Nanobody variants against Caulobacter MutT

The target is the Caulobacter protein annotated as DNA mismatch repair protein MutT, possibly a single domain of it.

Target sequence: MSAWPPARPSCATWSPWPGRPAPTARSAIARRSASPTSRAARPIRGTTCLARTDRLIAFYAPDESLRYADRHAAFGIAEDAQGQIALVEVTKPGKSPYFDLPGGAVDGEETEVEALVREFGEETGLVVEVGAHVVDVSQPFLKSDGQPVRNYGGIYAVRLAGERPELKVEDDHRLVWLDPRDAVVALRHDAHSWAVAAWMRKG

The site includes a target loop from Gly94 to Pro97, strand residues such as Glu89, Phe99, Leu142 and Arg174, and a helical patch bearing Asp182, Val185 and Ala186. The binder is a 117-residue nanobody with three binding loops, CDR1 to CDR3.

Starting binder sequence: QLQLVESGGGLVQAGGSMRLSCAASGSIINYLMGWHRQAPGKQRELVAAIIGSRTLYDDSVKGRFTISRDNTKNTVYLQMNSLKVEDTAVYYCARTEYPRGSDQEYWGQGTQVTVSS

The predicted pose of the binder on its target:
């Protein structure tokens, strides 16, 4: 399951999305100050750089007898001042809750960045600025109704820029903050856990 | 194949205490483990869950119930204090299979808890 990404390139005006299954790289999180030894949610270097790893990491081989519906989705790692990260706790009747990184489907003509900003608001009420790309992932899974789906897309570090509770419309999603080491255990998708672990090692 | 076996249920007076156990035939480390309950004529509802160091509780049991686990015994516990008649239900232990490519859960057979007034 775990792979460690290489160092990230510098800022580029040719972005945003070349492809590839990625190792890792680093992060340029929120645009304010950043300490190399700190994991505080606010510090950034003052310049947003988009750095991507060169490969997609695929989690699980798909079952060849199934036809997976591809779902383009992007997710984000938002750190607060105490070094905790934002997760969404999803509660369904009669089921145990599960935890995902905030994020979701890329709609219509949105970029992954635009989808992330929208999804953070809808799921948590947080206003974010998208920072460094952490990893591109692909993960097939079966939904609770049995529908085979393959999520694919980027996972990004994001900076908290504010709160607007009126943006939140997902009543069965609750924002929770966890230490990243607990988040790695709690997250429903191995792709999300891997991204958090990779993000922890860079910062 | 994972088996979950609940024990510790029975009859108890209102205001009393009871501890439920869920013994797993395999590892519970790195899984969300939960206690659910189903009262007669009602839907099954989550009571408490534990993952990593985090615990979650239904509002109706906060302050009265405590979920815990012993990873070396592959066992999850539910300590129930200040029991009320409305806590009467069959209690089930569950382990999620997220993210194993499925939103499936393993369930125990349940243990009856009856709280008499």
């Amino acid at each position: 399951m775990s792979a460690w990404p290489p160092a990230r390139p510098s800022c580029a005006t040719w972005s945003p999305w070349p492809g590839r299954p990625a190792p890792t790289a680093r992060s340029a999180i929120a645009r304010r100050s950043a300490s190399p030894t700190s994991r505080a949610a606010r510090p950034i270097r003052g310049t947003t750089c988009l750095a991507r790893t060169d490969r997609l990491i695929a989690f699980y081989a798909p079952d060849e007898s199934l036809r997976y519906a591809d779902r383009h989705a992007a997710f984000g790692i938002a750190e607060d001042a105490q070094g905790q990260i934002a997760l969404v706790e999803v509660t369904k009747p009669g089921k145990s809750p599960y935890f995902d990184l905030p994020g979701g489907a890329v709609d219509g003509e949105e970029t992954e960045v635009e989808a992330l900003v929208r999804e953070f608001g809808e799921e948590t009420g947080l206003v974010v600025e998208v920072g460094a790309h952490v990893v591109d992932v692909s993960q097939p899974f079966l939904k609770s109704d049995g529908q085979p789906v393959r999520n694919y897309g980027g996972i990004y570090a994001v900076r908290l820029a504010g709160e607007r509770p009126e943006l939140k419309v997902e009543d069965d999603h609750r924002l929770v903050w966890l230490d990243p080491r607990d988040a790695v255990v709690a997250l429903r998708h191995d792709a999300h856990s891997w991204a958090v672990a990779a993000w922890m090692r860079k910062g | 194949q994972l088996q979950l076996v609940e024990s510790g249920g029975g009859l108890v007076q209102a205001g009393g205490s009871m501890r439920l156990s869920c013994a797993a035939s395999g590892s519970i480390i790195n899984y969300l483990m939960g206690w659910h309950r189903q009262a007669p004529g009602k839907q099954r509802e989550l009571v408490a869950a534990i993952i990593g160091s985090r615990t979650l509780y239904d509002d109706s049991v906060k302050g009265r119930f405590t979920i815990s686990r012993d990873n070396t015994k592959n066992t999850v516990y539910l300590q129930m204090n200040s029991l009320k008649v409305e806590d009467t239900a069959v209690y089930y232990c569950a382990r999620t299979e997220y993210p194993r490519g499925s939103d499936q859960e393993y369930w125990g057979q349940g243990t009856q808890v009856t709280v008499s007034s």

Numbering runs sequentially along each chain and follows no antibody scheme. All structures and binding outcomes here are computed predictions, not measurements. Each variant makes replacements in the reference, the best binder so far, and is compared with it.

Problem: Binder Asp103, in CDR3, rests against target Ser144 and hydrogen-bonds to its backbone. What does the longer acid of D103E do?

Solution: Predicted binding is essentially unchanged, and the starting design remains the reference. Glu103 forms a salt bridge with target Lys95, and the binder shifts, making some contacts and breaking others. The gains and losses may cancel.

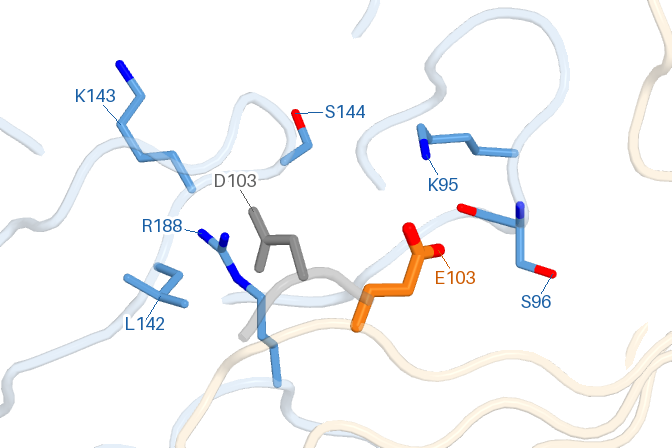
D103E near target Lys95 and Ser144, with the old side chain gray, the new one orange and target residues blue. Here and below, any dashes link polar atoms that lie close in one sampled model; some don't hold up in repeat predictions, and the text doesn't count them.

Problem: Binder Leu56, in CDR2, lies against target Phe99, while Ser102 in CDR3 only grazes target Leu142. How do L56I and S102V fare together?

Solution: The pair comes out far ahead in the prediction and becomes the reference. Ile56 keeps the Phe99 contact, Val102 settles against Leu142, and binder Thr96 gains a hydrogen bond to target Ser96. Both new side chains are nonpolar and branch near the backbone, which may suit these hydrophobic partners, but this variant cannot divide the credit.

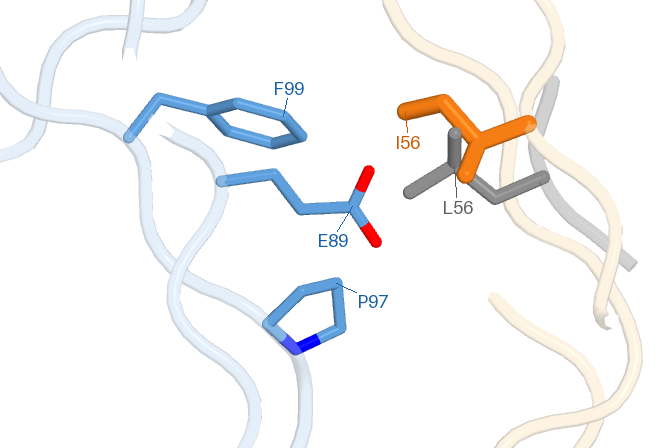
L56I with target Glu89, Pro97 and Phe99.

Problem: Binder Ile56 now meets the ring of target Phe99. What happens when I56R puts a long, positive side chain there?

Solution: Predicted binding is greatly reduced. The binder cannot be placed with confidence, so its contacts are unknown. Arginine probably makes a poor substitute for a compact hydrophobic group here.

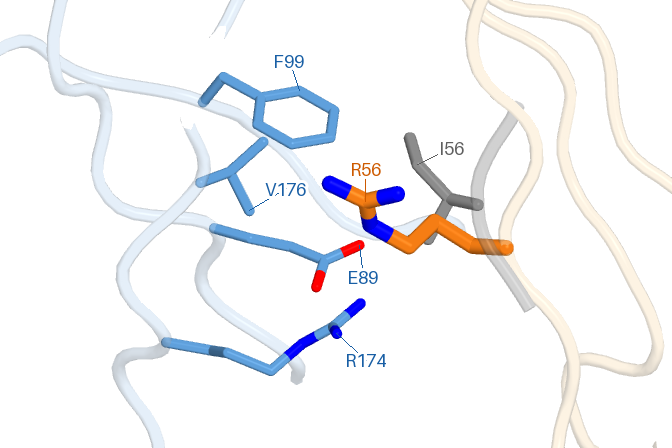
I56R with target Glu89, Phe99 and Arg174.

Problem: The binder's Tyr98, in CDR3, touches the target's own Tyr98 and Arg188. Does removing its hydroxyl with Y98F matter?

Solution: The replacement is expected to hurt. Phenylalanine keeps both partners, so the contacts do not explain the preference for tyrosine.

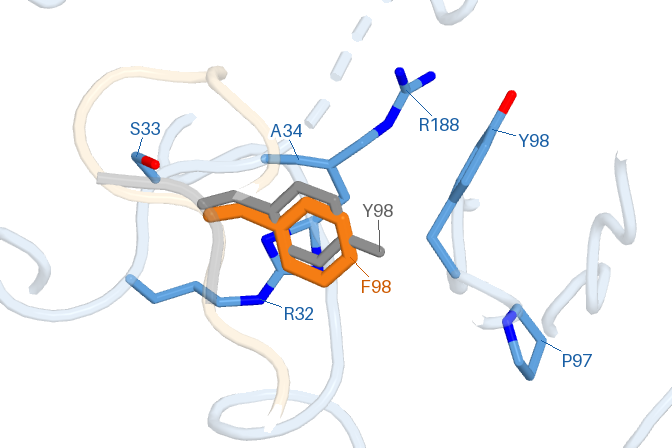
Binder Y98F with target Pro97, Tyr98 and Arg188.

Problem: Binder Gly101, in CDR3, shares a backbone-to-backbone hydrogen bond with target Leu142. What follows from adding a side chain with G101V?

Solution: This variant falls far behind in the prediction, with no reliable bound arrangement. Glycine may permit a close approach or a backbone shape that valine cannot manage.

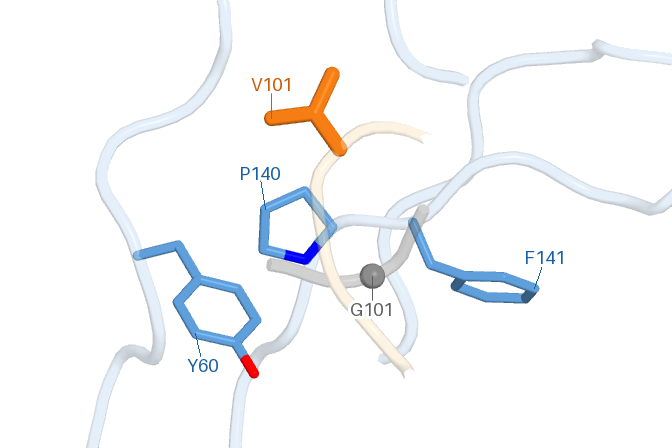
G101V laid onto the reference's pose, with target Tyr60, Pro140 and Phe141.

Problem: Binder Glu105, in CDR3, hydrogen-bonds to both the backbone and side chain of target Ser96. How does the shorter, neutral amide of E105N compare?

Solution: Predicted binding drops sharply, and no convincing complex emerges. Asparagine can form hydrogen bonds, but may lack the reach or charge needed to hold this loop.

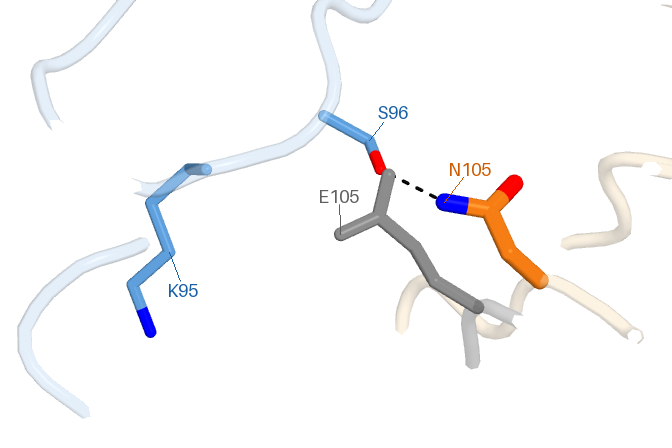
E105N with target Lys95 and Ser96.

Problem: Binder Ile56 contacts target Phe99. What happens if I56L restores leucine while binder Val102 stays?

Solution: The reversal is expected to hurt greatly, which shows that isoleucine matters in its own right in this reference. Leucine still touches Phe99, so the difference probably lies in how each branched shape fits.

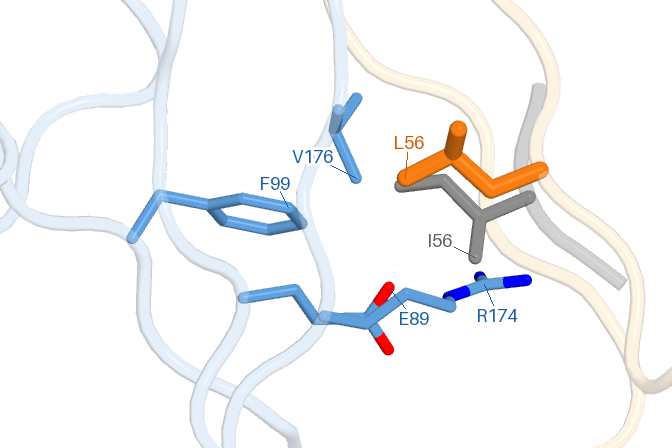
I56L with target Glu89, Phe99 and Val176.

Problem: Binder Ile51, in CDR2, sits against Val185 and Ala186 of the target helix. What is the effect of trimming one carbon with I51V?

Solution: Predicted binding is improved, and Val51 enters the reference. It touches the same helix residues. Valine may fit more comfortably in the present loop, though the contacts offer no clear reason.

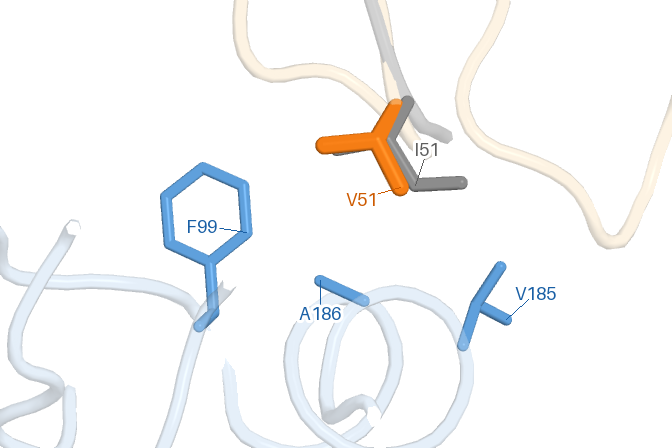
I51V with target Phe99, Val185 and Ala186.

Problem: Binder Glu105 supplies hydrogen bonds to target Ser96. How does a hydrophobic replacement, E105L, fare?

Solution: It comes out far behind in the prediction, and the binder's placement is uncertain. A leucine side chain cannot form those bonds. Together with the asparagine result, this suggests a need for glutamate's carboxylate.

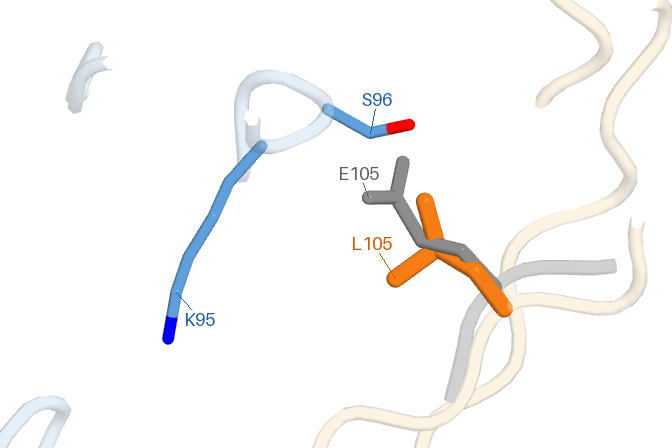
E105L with target Lys95 and Ser96.

Problem: Binder Gly52, in CDR2, makes only faint contact with target Asp182. What does a polar side chain bring in G52N?

Solution: Predicted binding is reduced. Asn52 merely brushes target Arg181, Asp182 and Val185, so it seems to add bulk beside the helix without a firm interaction in return.

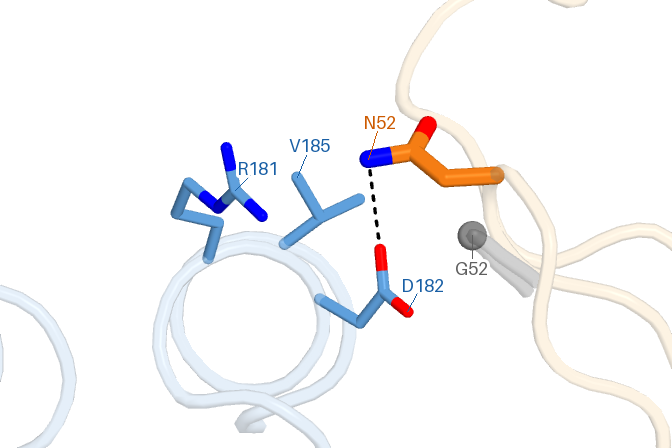
G52N with target Arg181, Asp182 and Val185.

Problem: Binder Gly52 therefore remains, just within reach of target Asp182. What about a ring that can donate a hydrogen bond, as in G52H?

Solution: Histidine is expected to hurt a great deal, even though it lies against Asp182 and hydrogen-bonds to it. Accommodating the ring may cost more than the bond returns. An added contact alone does not establish an improvement.

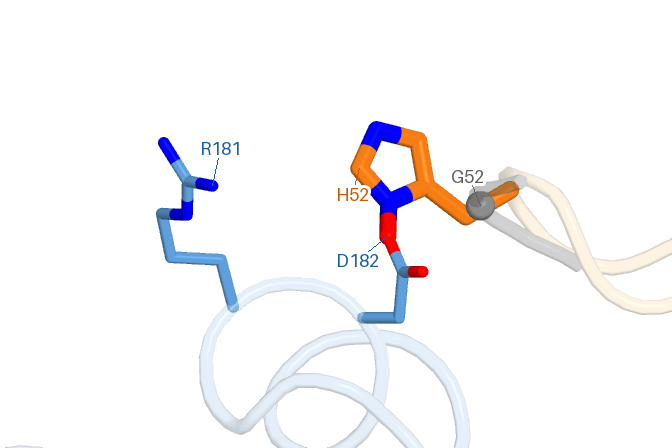
G52H with target Arg181 and Asp182.

Problem: Binder Asn30, in CDR1, lightly touches target Val185. What comes of N30D, which keeps the size and adds a negative charge?

Solution: The variant lands far behind in the prediction. Asp30 still only skims Val185. Elsewhere, binder Arg44 gains a backbone hydrogen bond with target Gly94, and binder Thr96 loses its close fit against target Ser96. A charge may be unwelcome beside nonpolar Val185, but the contacts leave the size of the loss unexplained.

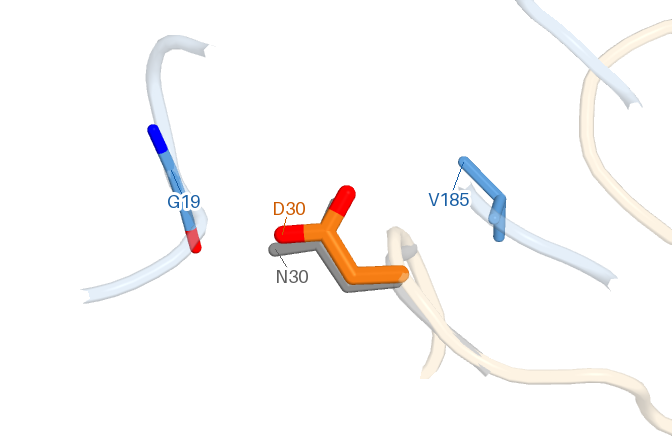
N30D with target Gly19 and Val185, the old binder laid onto the new pose.

Problem: Binder Val51 touches target Val185 and Ala186. Where does further trimming with V51A lead?

Solution: Predicted binding is much reduced. Ala51 keeps Ala186 but loses Val185, suggesting that a lone methyl group is too small to cover this hydrophobic patch.

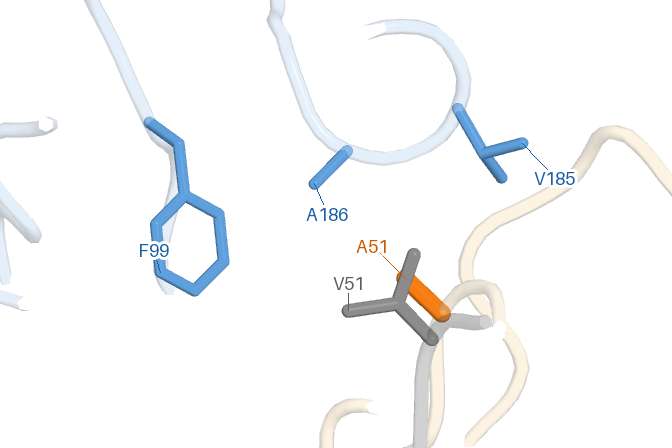
V51A with target Phe99, Val185 and Ala186.

Problem: Binder Arg54, in CDR2, lies along target Val176 and Leu178. Does exchanging one positive side chain for another, R54K, make a difference?

Solution: The two are about level in the prediction, and the reference keeps arginine. Lys54 retains only the Leu178 contact, so arginine's particular head group appears to contribute little here.

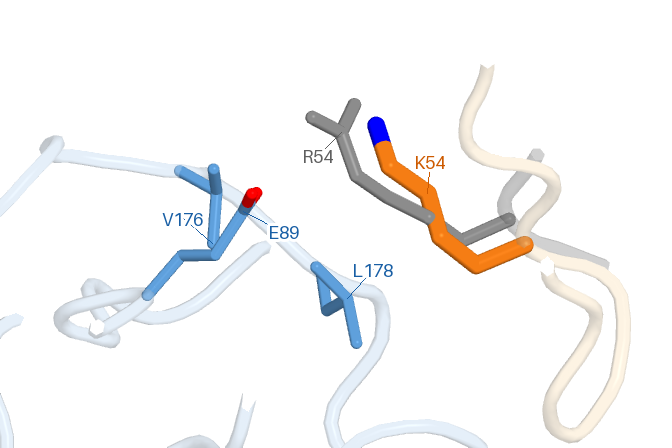
R54K with target Glu89, Val176 and Leu178.

Problem: Binder Val51 meets target Val185 and Ala186, and its neighbor Gly52 hardly reaches target Asp182. What do V51I and G52A do in combination?

Solution: Together they are expected to help, and both are carried forward. Ile51 reaches target Phe99 as well as Val185 and Ala186, Ala52 nestles against Asp182 and Val185, and binder Asn30 closes on Val185. Because isoleucine trails valine when position 52 is glycine, the gain probably comes from alanine or from the pairing. A methyl group may fill a space too tight for asparagine or histidine.

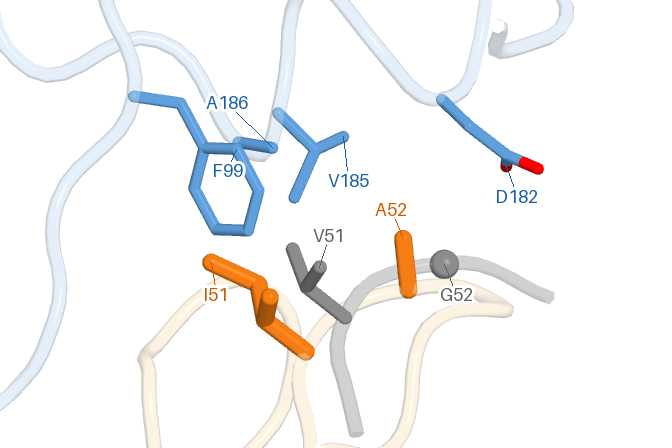
V51I and G52A with target Phe99, Asp182, Val185 and Ala186.

Problem: In this reference, binder Ile51 contacts target Phe99, Val185 and Ala186, and binder Ile56 contacts target Glu89, Pro97 and Phe99. What if I51A shrinks one while I56Y enlarges the other?

Solution: Predicted binding falls steeply, leaving no trustworthy model of the complex. Alanine at 51 is already unfavorable in an earlier reference, and tyrosine evidently does not compensate. Its own effect cannot be separated out.

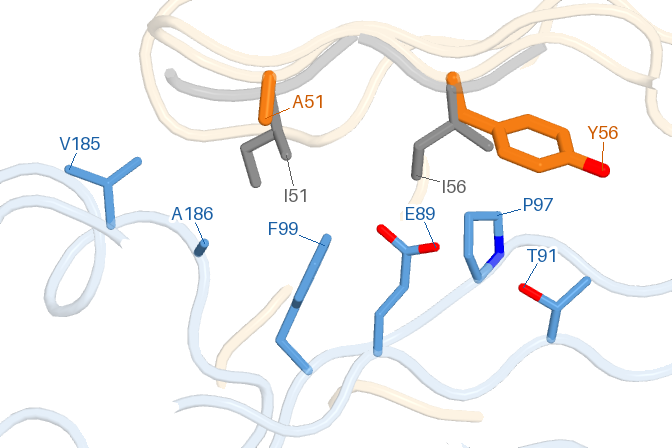
I51A and I56Y laid onto the reference's pose, with target Glu89, Pro97, Phe99, Val185 and Ala186.

Problem: Binder Arg54 now forms a salt bridge with target Glu89 and touches target Phe99 and Leu178, while sitting near the target's positive Arg174. How does the neutral aromatic replacement R54Y fare?

Solution: It comes out ahead in the prediction and becomes the reference. Tyr54 hydrogen-bonds to target Glu89 and Arg174 and lies against target Phe99, Val176 and Leu178. Binder Lys62 also no longer sits close to Arg174. Tyrosine probably suits this mixed surface by covering its nonpolar part and bonding to its charged edge without repulsion.

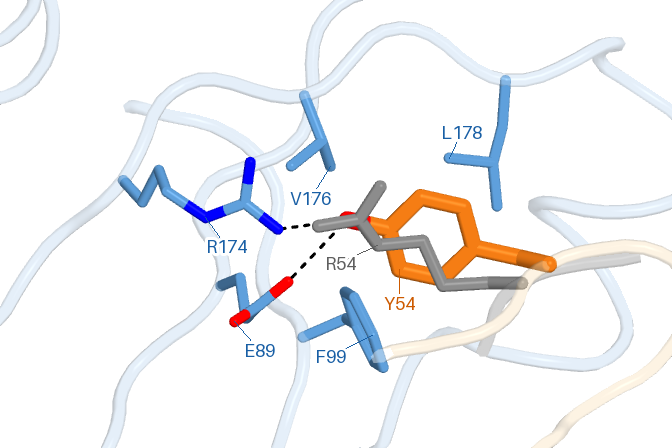
R54Y with target Glu89, Phe99, Arg174, Val176 and Leu178.

The best design overall carries G52A, R54Y, L56I and S102V, with position 51 back at isoleucine. Its predicted binding is greatly improved over the start, and its interface is modelled with confidence.

Final binder sequence: QLQLVESGGGLVQAGGSMRLSCAASGSIINYLMGWHRQAPGKQRELVAAIIASYTIYDDSVKGRFTISRDNTKNTVYLQMNSLKVEDTAVYYCARTEYPRGVDQEYWGQGTQVTVSS

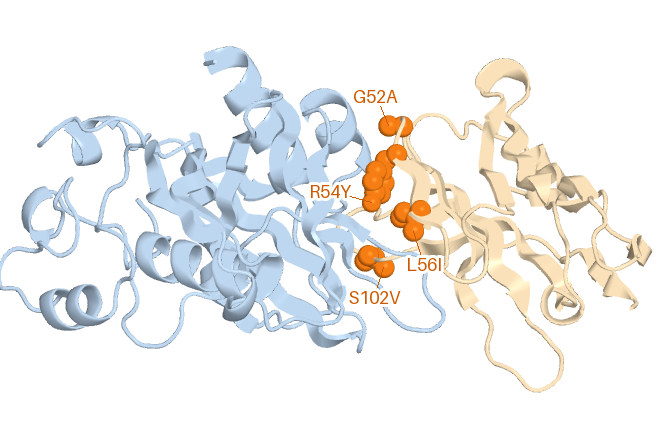
The whole final complex, with the target pale blue, the binder pale orange and side chains that differ from the start as orange spheres.

The predictions favor a CDR2 closely fitted to target Phe99 and the nearby helix. Binder position 56 does best with isoleucine, far ahead of leucine or arginine. Position 51 needs a branched hydrophobic side chain against target Val185 and Ala186: valine when its neighbor at 52 is glycine or, better, isoleucine paired with alanine. At binder position 54, tyrosine is preferred to a positive charge, and it engages both target Glu89 and Arg174.

In CDR3, the predictions favor keeping Tyr98 with its hydroxyl, Gly101 for the backbone bond to target Leu142, and Glu105 for the bonds to target Ser96. Binder Val102 adds a hydrophobic contact with Leu142, although it is never tested alone, and position 103 accepts either acid in the starting design. On the binder, they argue against a negative charge at 30, alanine at 51, bulky side chains at 52 or 101, and loss of the carboxylate at 105.